User: What chemical problem does this site on S-adenosylmethionine decarboxylase proenzyme, from Alteromonadaceae, pose for a nanobody?
Target sequence: MRLVSQQASVKGKHLLINLYEAKHLTSCTYIEEQLERVVRLCGATLLDINIHSFGENQGVTGVAMLAESHISIHTWPENGFAAIDVFMCGDCDPENAVAPLEAAFEAKRIEVTCIHRGTVGNSEKALK
Starting nanobody: EVQLVESGGGLVQAGGSLRLSCVASGILVGETVMAWYRQPPGNERDWVATIYRERTYYADSVKGRFTVSRDNAKNTLYLQMNSLEPEDTATYYCWDFLSDIWGQGTLVTVSS

Modelled complex:
Amino acid sequence: MRLVSQQASVKGKHLLINLYEAKHLTSCTYIEEQLERVVRLCGATLLDINIHSFGENQGVTGVAMLAESHISIHTWPENGFAAIDVFMCGDCDPENAVAPLEAAFEAKRIEVTCIHRGTVGNSEKALK
Amino acid sequence: EVQLVESGGGLVQAGGSLRLSCVASGILVGETVMAWYRQPPGNERDWVATIYRERTYYADSVKGRFTVSRDNAKNTLYLQMNSLEPEDTATYYCWDFLSDIWGQGTLVTVSS
Repeated sequence: MRLVSQQASVKGKHLLINLYEAKHLTSCTYIEEQLERVVRLCGATLLDINIHSFGENQGVTGVAMLAESHISIHTWPENGFAAIDVFMCGDCDPENAVAPLEAAFEAKRIEVTCIHRGTVGNSEKALK
Repeated sequence: EVQLVESGGGLVQAGGSLRLSCVASGILVGETVMAWYRQPPGNERDWVATIYRERTYYADSVKGRFTVSRDNAKNTLYLQMNSLEPEDTATYYCWDFLSDIWGQGTLVTVSS
């Protein structure tokens, strides 16, 4: 079996971002502001945003709905940890979210995994 | 008060080089995300490059030709632009992510 490698067309990029030893993980207002700014930096269009607090000095969870997909966040201030996913399609550049998110939350360590969603035009003819 | 002042723009021939500077006050360029954007005539602002800590990021259209850097002692952000093309003609802005403050811009014109 021989697969012809060629550039795949993808519907979107999905970044999974782990922030460690992070700060500012409890303020809905702050998190909302930073997500709105990250959306602009990535070239995306914000449709709606909802951030929910689990209580004073507790974590938050939230979703920014975009014309191009979404950004979500969930924080564990007791562990200094935030889980963020940035999913964007079209002409957006979701990698631009990485440095701003690291800086906004003052994370000392960051891990990023990129997953391509909806690969098309490179339909490998798997012989199974 | 955060203030960003760009300089170094001008007229340059295609294939030439130019270095832009952005002097900051009210923030420390080494402690924030700094970026360069450009606005071609009659178009919207486009992202060019970003720097944070030891990492740099570039738009595909400028990779290999432009380099973003900074001098923390001078609190200054730089954009070195090499192999300039007429399509690089734009007003170039520096931007601080954390304060959401823009500079006034500096015009770069690349002649054929």

Expert: The site is largely helical and mixes nonpolar side chains, such as the target's L41, A99, P100 and A103, with charged ones, such as R37 and E102. A binder has to cover the greasy surface while giving nearby charges suitable partners. Every structure and binding outcome here comes from computation, not experiment. Numbering runs sequentially along each chain, with no antibody scheme.

User: What does A59R/L98K do to the starting nanobody?

Expert: In the binder's CDR2, A59 has no steady contact, while L98 in CDR3 packs against the target's A103 and A104 and hydrogen-bonds through the backbone to R37. The predicted effect is positive, and both mutations are kept. R59 forms a salt bridge with the target's D93, and K98 has no lasting partner. The pose shifts: the binder's Y37 gains a hydrogen bond to N96, its W47 reaches D93 and E95, and its D100 loses a salt bridge to R40. The new contacts may outweigh the losses, though neither mutation is isolated.

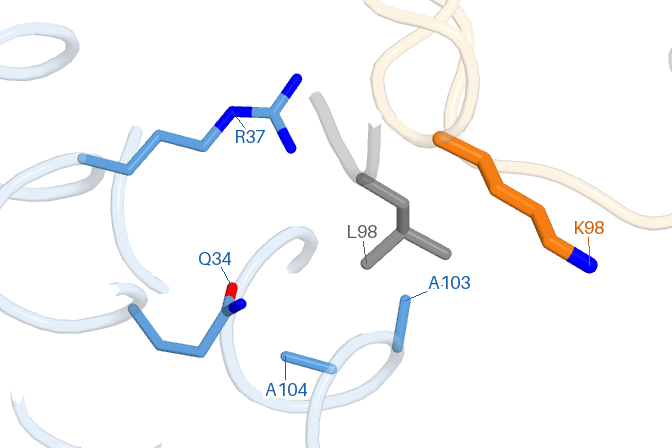
L98K near the target's Q34, R37, A103 and A104, with the old side chain gray, the new one orange and target residues blue. Here and below, any dashes link polar atoms that lie close in one sampled model; a bond that most other predictions lack is treated as absent in the text.

User: How about Y57M on that design?

Expert: The binder's Y57, in CDR2, lies against the target's V98 and A99. With methionine the modelled interaction gets weaker, so tyrosine stays. M57 keeps V98 but trades A99 for E95. A flexible chain probably covers this patch less well than a flat ring.

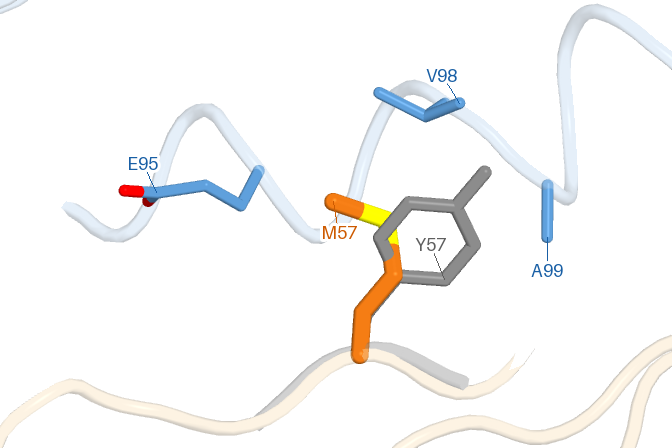
Y57M beside the target's E95, V98 and A99.

User: What happens with Y52K?

Expert: Y52, also in the binder's CDR2, rests on the target's A99, E102 and A103. The predicted effect is strongly negative, and the variant is dropped. No reliable pose emerges. Although lysine could in principle pair with E102, it likely makes a poor substitute for a ring over the alanines.

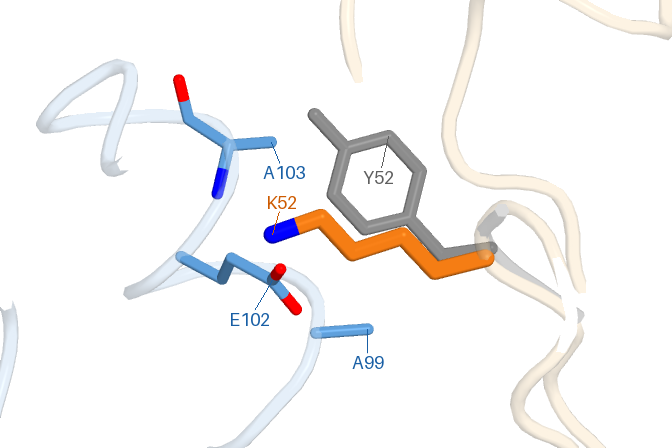
Y52K laid onto the earlier pose, with the target's A99, E102 and A103.

User: And V33P, in CDR1?

Expert: The binder's V33 touches the target's A99. The modelled interaction gets stronger, making this the best design so far. P33 contacts both A99 and A103. The binder's F97 also gains A103 while leaving L41, and its Y57 loses A99. Proline's compact ring plausibly fits the shallow alanine surface, and may also stiffen the loop.

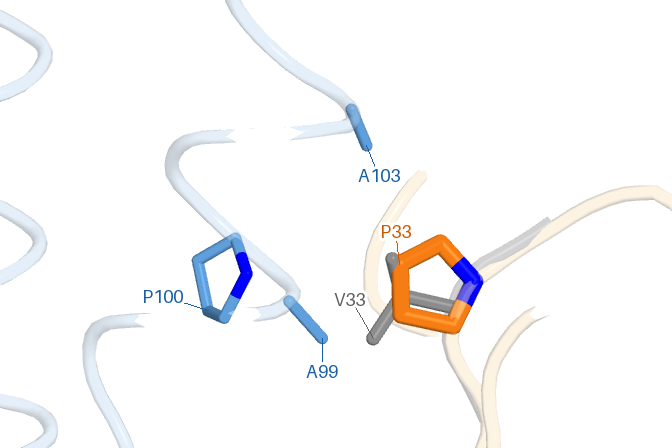
V33P next to the target's A99, P100 and A103.

User: What about Y52F/Y57H?

Expert: The binder's Y52 covers the target's A99, E102 and A103, and Y57 now sits on V98. Changing both makes the modelled interaction much weaker, and the tyrosines stay. F52 retains only A103, H57 merely grazes E95, and the binder's R53 stops packing against E102. Aromatic character alone seems insufficient, but the loss cannot be divided between the positions.

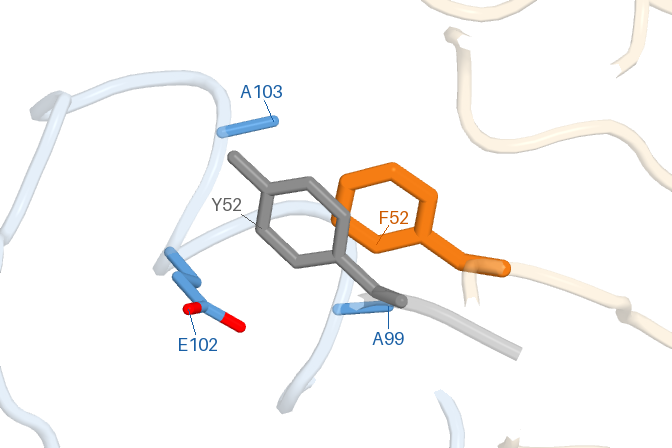
Y52F with the target's A99, E102 and A103.

User: How does R55H/F97L fare?

Expert: In the binder's CDR2, R55 forms a salt bridge with the target's E102. F97, in CDR3, packs against R37, P100 and A103, with a backbone hydrogen bond to R37. The pair has a large negative predicted effect and is discarded. Its placement on the target is uncertain. Histidine is short and mostly neutral, and leucine offers less surface than phenylalanine, so either could be responsible.

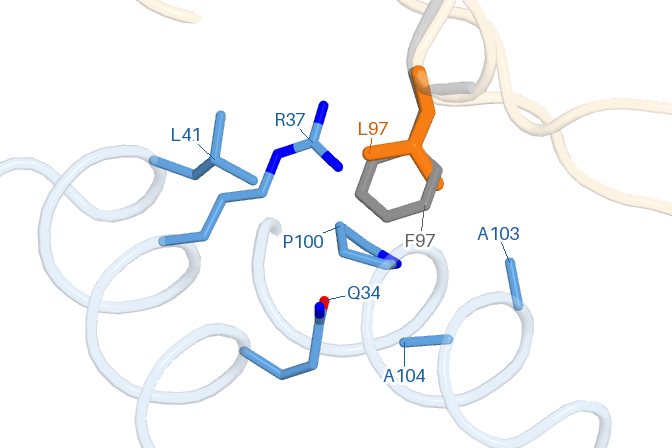
F97L laid onto the earlier pose, with target residues including R37, L41, P100 and A103.

User: What does Y57L do?

Expert: It replaces the binder's ring on the target's V98. The modelled interaction weakens sharply, so Y57 remains. L57 touches I110 instead, and other contacts disappear: the binder's Y37 hydrogen bond to N96, its R53 packing on E102 and its D60 salt bridge with K13. Taken with Y57M, this suggests that being hydrophobic is not enough here, and that tyrosine's shape helps seat the binder.

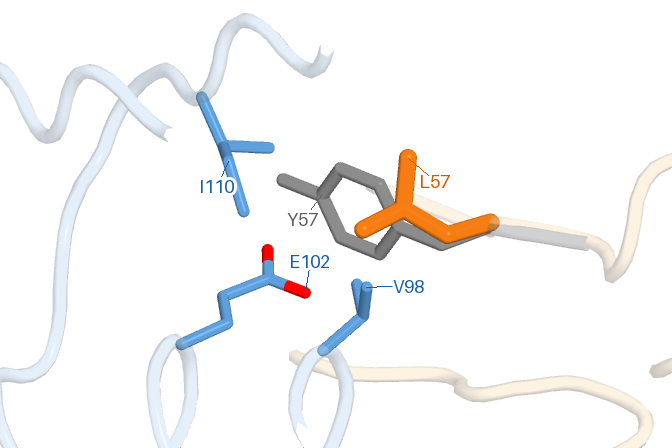
Y57L with the old binder laid onto the new pose, near the target's V98, E102 and I110.

User: And R53D/F97V?

Expert: The binder's R53, in CDR2, packs and forms a salt bridge with the target's E102, and hydrogen-bonds to the backbone of A107. F97 contacts R37, P100 and A103. Here the predicted effect is heavily negative, and neither mutation is kept. The complex has no dependable pose. Aspartate would put a negative charge near E102 and valine would leave the ring's space underfilled, so both may contribute.

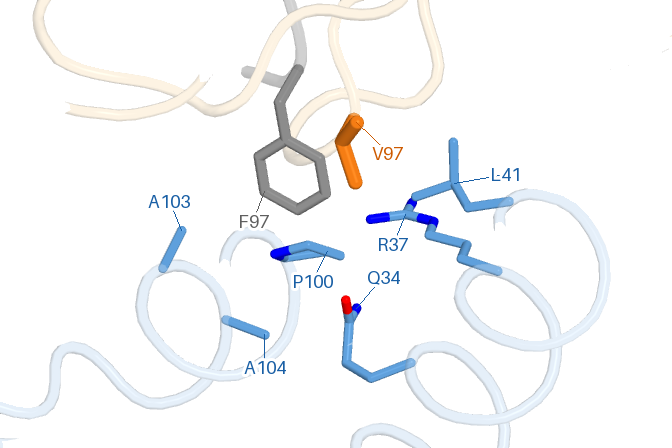
F97V with target residues including R37, L41, P100 and A103.

User: What comes of R59Q/D100Q?

Expert: The binder's R59 pairs with the target's D93, while D100, in CDR3, only brushes R37. The modelled interaction becomes far weaker, and both original residues stay. Neither glutamine finds a steady partner. Losing the D93 salt bridge is a plausible cause, though the charge at position 100 goes at the same time.

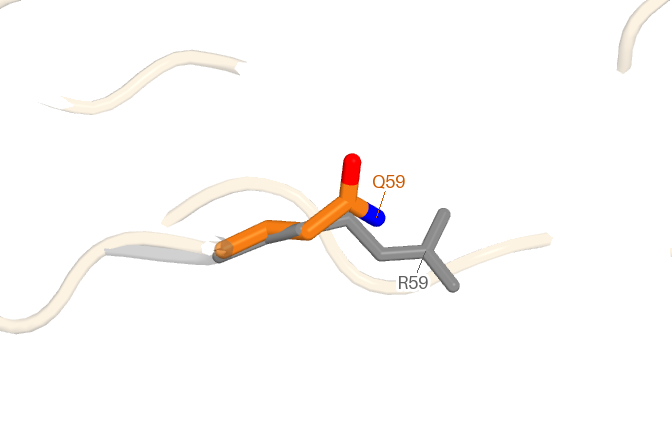
R59Q with the old binder laid onto the new pose and no target residue close enough to draw.

User: What about Y52T/R53Y?

Expert: These binder neighbours both contact the target's E102, with Y52 also on A99 and A103 and R53 reaching the A107 backbone. The predicted effect is negative by a wide margin, so the variant is set aside. The nanobody adopts a different pose, with T52 skimming L41 and N96, and Y53 on A99. Moving the ring along by one residue apparently cannot replace the original pairing of ring and charge.

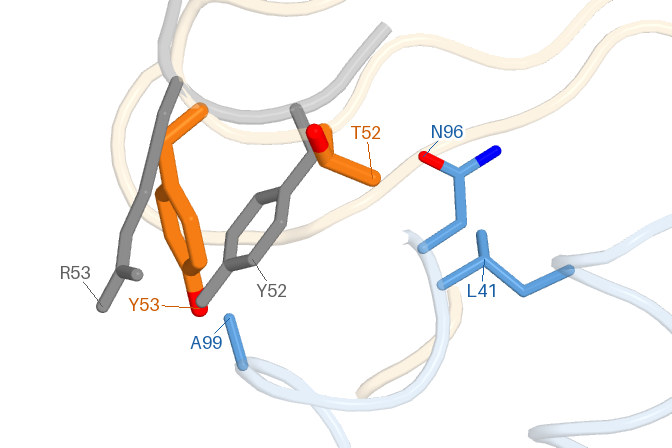
Y52T/R53Y with the old binder laid onto the new pose, near the target's L41, N96 and A99.

User: How does R53M/Y57M turn out?

Expert: The binder's R53 engages the target's E102 and A107, and Y57 covers V98. With methionines, the modelled interaction is much weaker, and the pair is rejected. M53 has no stable contact and M57 lands on N96. As the pose shifts, the binder's Y37 and W47 move toward R40 and G43, and its P33 leaves A99. Y57M was already unfavorable alone in an earlier design, and removing the arginine's charge probably adds to the cost.

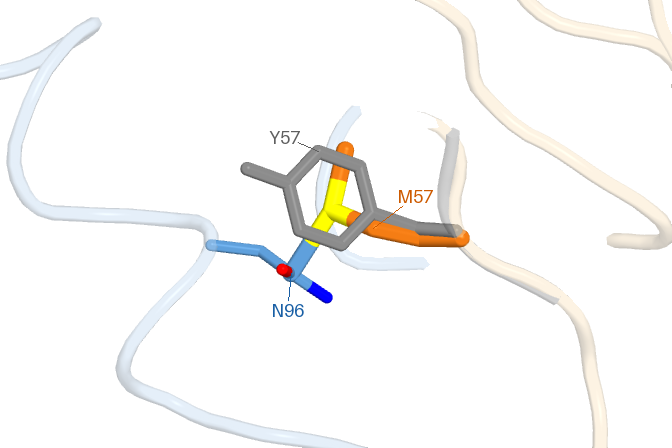
Y57M with the old binder laid onto the new pose, beside the target's N96.

User: And R55K/D100S?

Expert: R55 on the binder pairs with the target's E102, and D100 lightly touches R37. A large negative effect is predicted, so neither mutation carries forward. No trustworthy pose is found. Lysine preserves the charge, which hints that arginine's reach or hydrogen-bonding geometry matters, but the lost acid at position 100 could also explain the result.

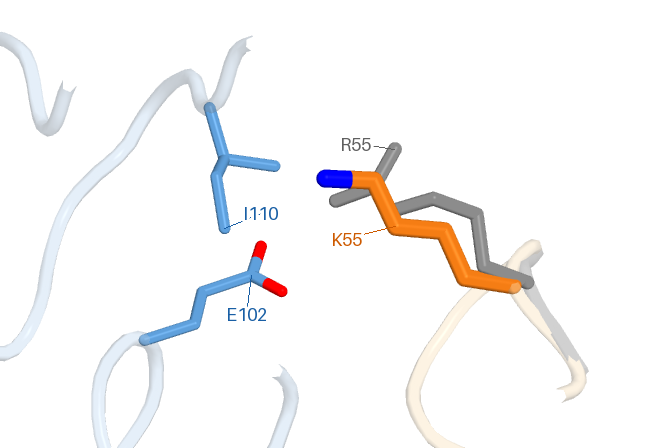
R55K laid onto the earlier pose, with the target's E102 and I110.

User: What does P33N/D100S give?

Expert: The binder's P33 sits on the target's A99 and A103, with D100 at the fringe of R37. Again the modelled interaction gets far weaker, and the variant is dropped. Its pose is unresolved. A polar amide probably suits the alanines poorly, although D100S, shared with the previous variant, may be a cause too.

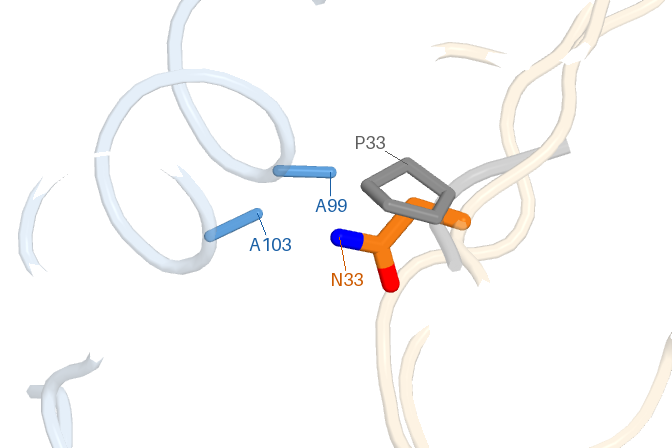
P33N laid onto the earlier pose, with the target's A99 and A103.

User: What about Y52L/R55I?

Expert: The binder's Y52 spans the target's A99, E102 and A103, and R55 supplies a salt bridge to E102. The predicted effect is severely negative, leaving the best design so far unchanged. The binder finds no convincing placement. Aliphatic side chains offer E102 no polar partner, and the ring over the alanines is gone, so either loss could matter.

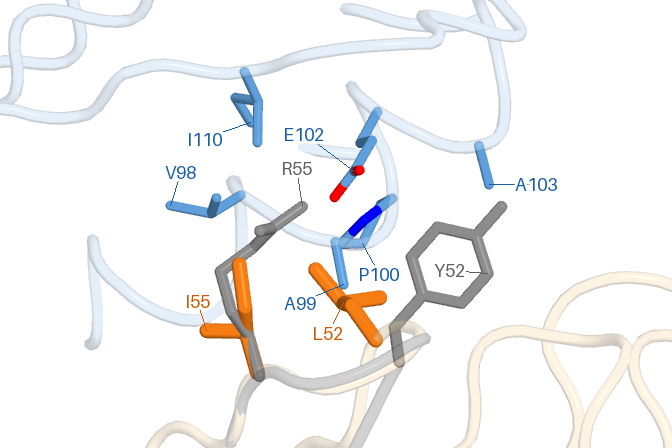
Y52L/R55I laid onto the earlier pose, with target residues including A99, E102, A103 and I110.

User: And F97Y/D100E?

Expert: In the binder's CDR3, F97 lies against the target's R37, P100 and A103, and D100 hardly reaches R37. The modelled interaction gets stronger, and both mutations enter the best design so far. Y97 keeps the backbone hydrogen bond to R37, packs on L41 and P100, and adds a hydrogen bond to N96. E100 forms a salt bridge with R37, and the binder's R55 gains packing on I110. The added hydroxyl and the longer acid may each reach a partner that was previously too distant, but their shares are unknown.

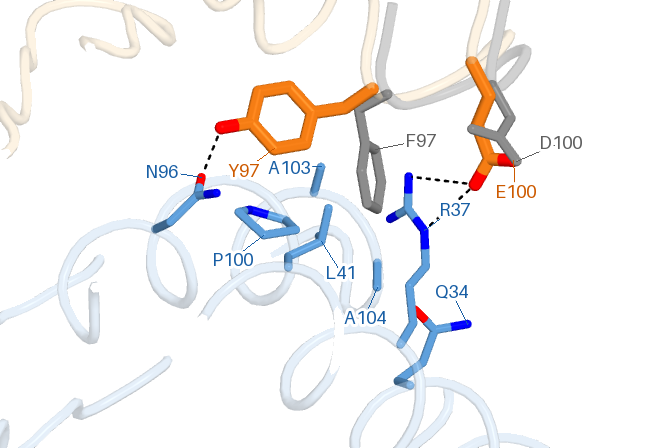
F97Y/D100E with target residues including R37, L41, N96 and P100.

User: What does P33V/E100H do from there?

Expert: The binder's P33 covers the target's A99 and A103, and E100 pairs with R37. This has a negative predicted effect and is not kept. V33 touches only A99, and H100 scarcely meets R37. The binder's Y97 loses its backbone hydrogen bond to R37, though its Y57 regains A99. The result fits the earlier preference for proline over valine, and the missing salt bridge probably contributes.

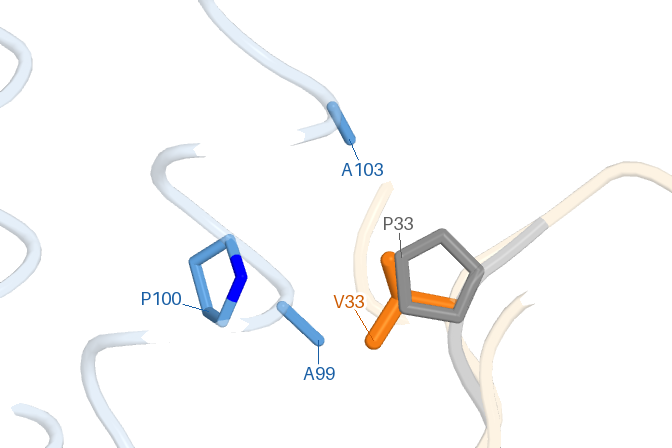
P33V beside the target's A99, P100 and A103.

User: How about P33A/Y97F?

Expert: The binder's P33 contacts the target's A99 and A103, while Y97 packs on L41 and P100 and hydrogen-bonds to N96 and R37. The modelled interaction gets much weaker, so proline and tyrosine stay. A33 makes only faint contact with A99. F97 keeps the packing and the backbone bond to R37 but loses the bond to N96. Reduced coverage and the missing hydroxyl could both count.

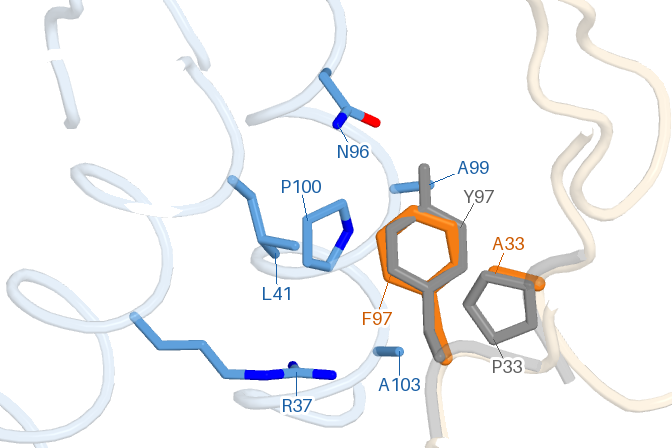
P33A/Y97F with the target's R37, L41, N96, A99, P100 and A103.

User: Which design is best overall?

Expert: The one carrying V33P/A59R/F97Y/L98K/D100E. Its modelled interaction is far stronger than the starting design's, and its predicted interface is confident, though real binding remains unknown.
Final nanobody: EVQLVESGGGLVQAGGSLRLSCVASGILVGETPMAWYRQPPGNERDWVATIYRERTYYRDSVKGRFTVSRDNAKNTLYLQMNSLEPEDTATYYCWDYKSEIWGQGTLVTVSS

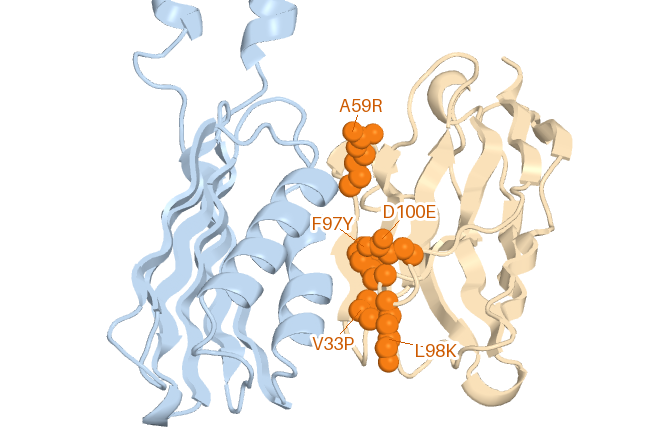
The whole final complex, with the target pale blue, the binder pale orange and side chains that differ from the start as orange spheres.

User: So what does this target want from a binder?

Expert: The predictions favor rings over its nonpolar surface: the binder's P33 and Y52 on the target's A99 and A103, Y57 on V98, and Y97 on L41 and P100, with a hydrogen bond to N96. The binder's W95 adds packing on L41, and its framework Y37 and W47 hydrogen-bond to N96, though these were never varied.

Around that core, the predictions favor long side chains of complementary charge: binder arginines at 53 and 55 for the target's E102, arginine at 59 for D93, and glutamate at 100 for R37. They disfavor swapping the aromatic rings for aliphatic chains, putting alanine or asparagine at 33, and removing those charges. Single mutations support the choices at 33, 52 and 57, while the other preferences come from paired changes and are less certain.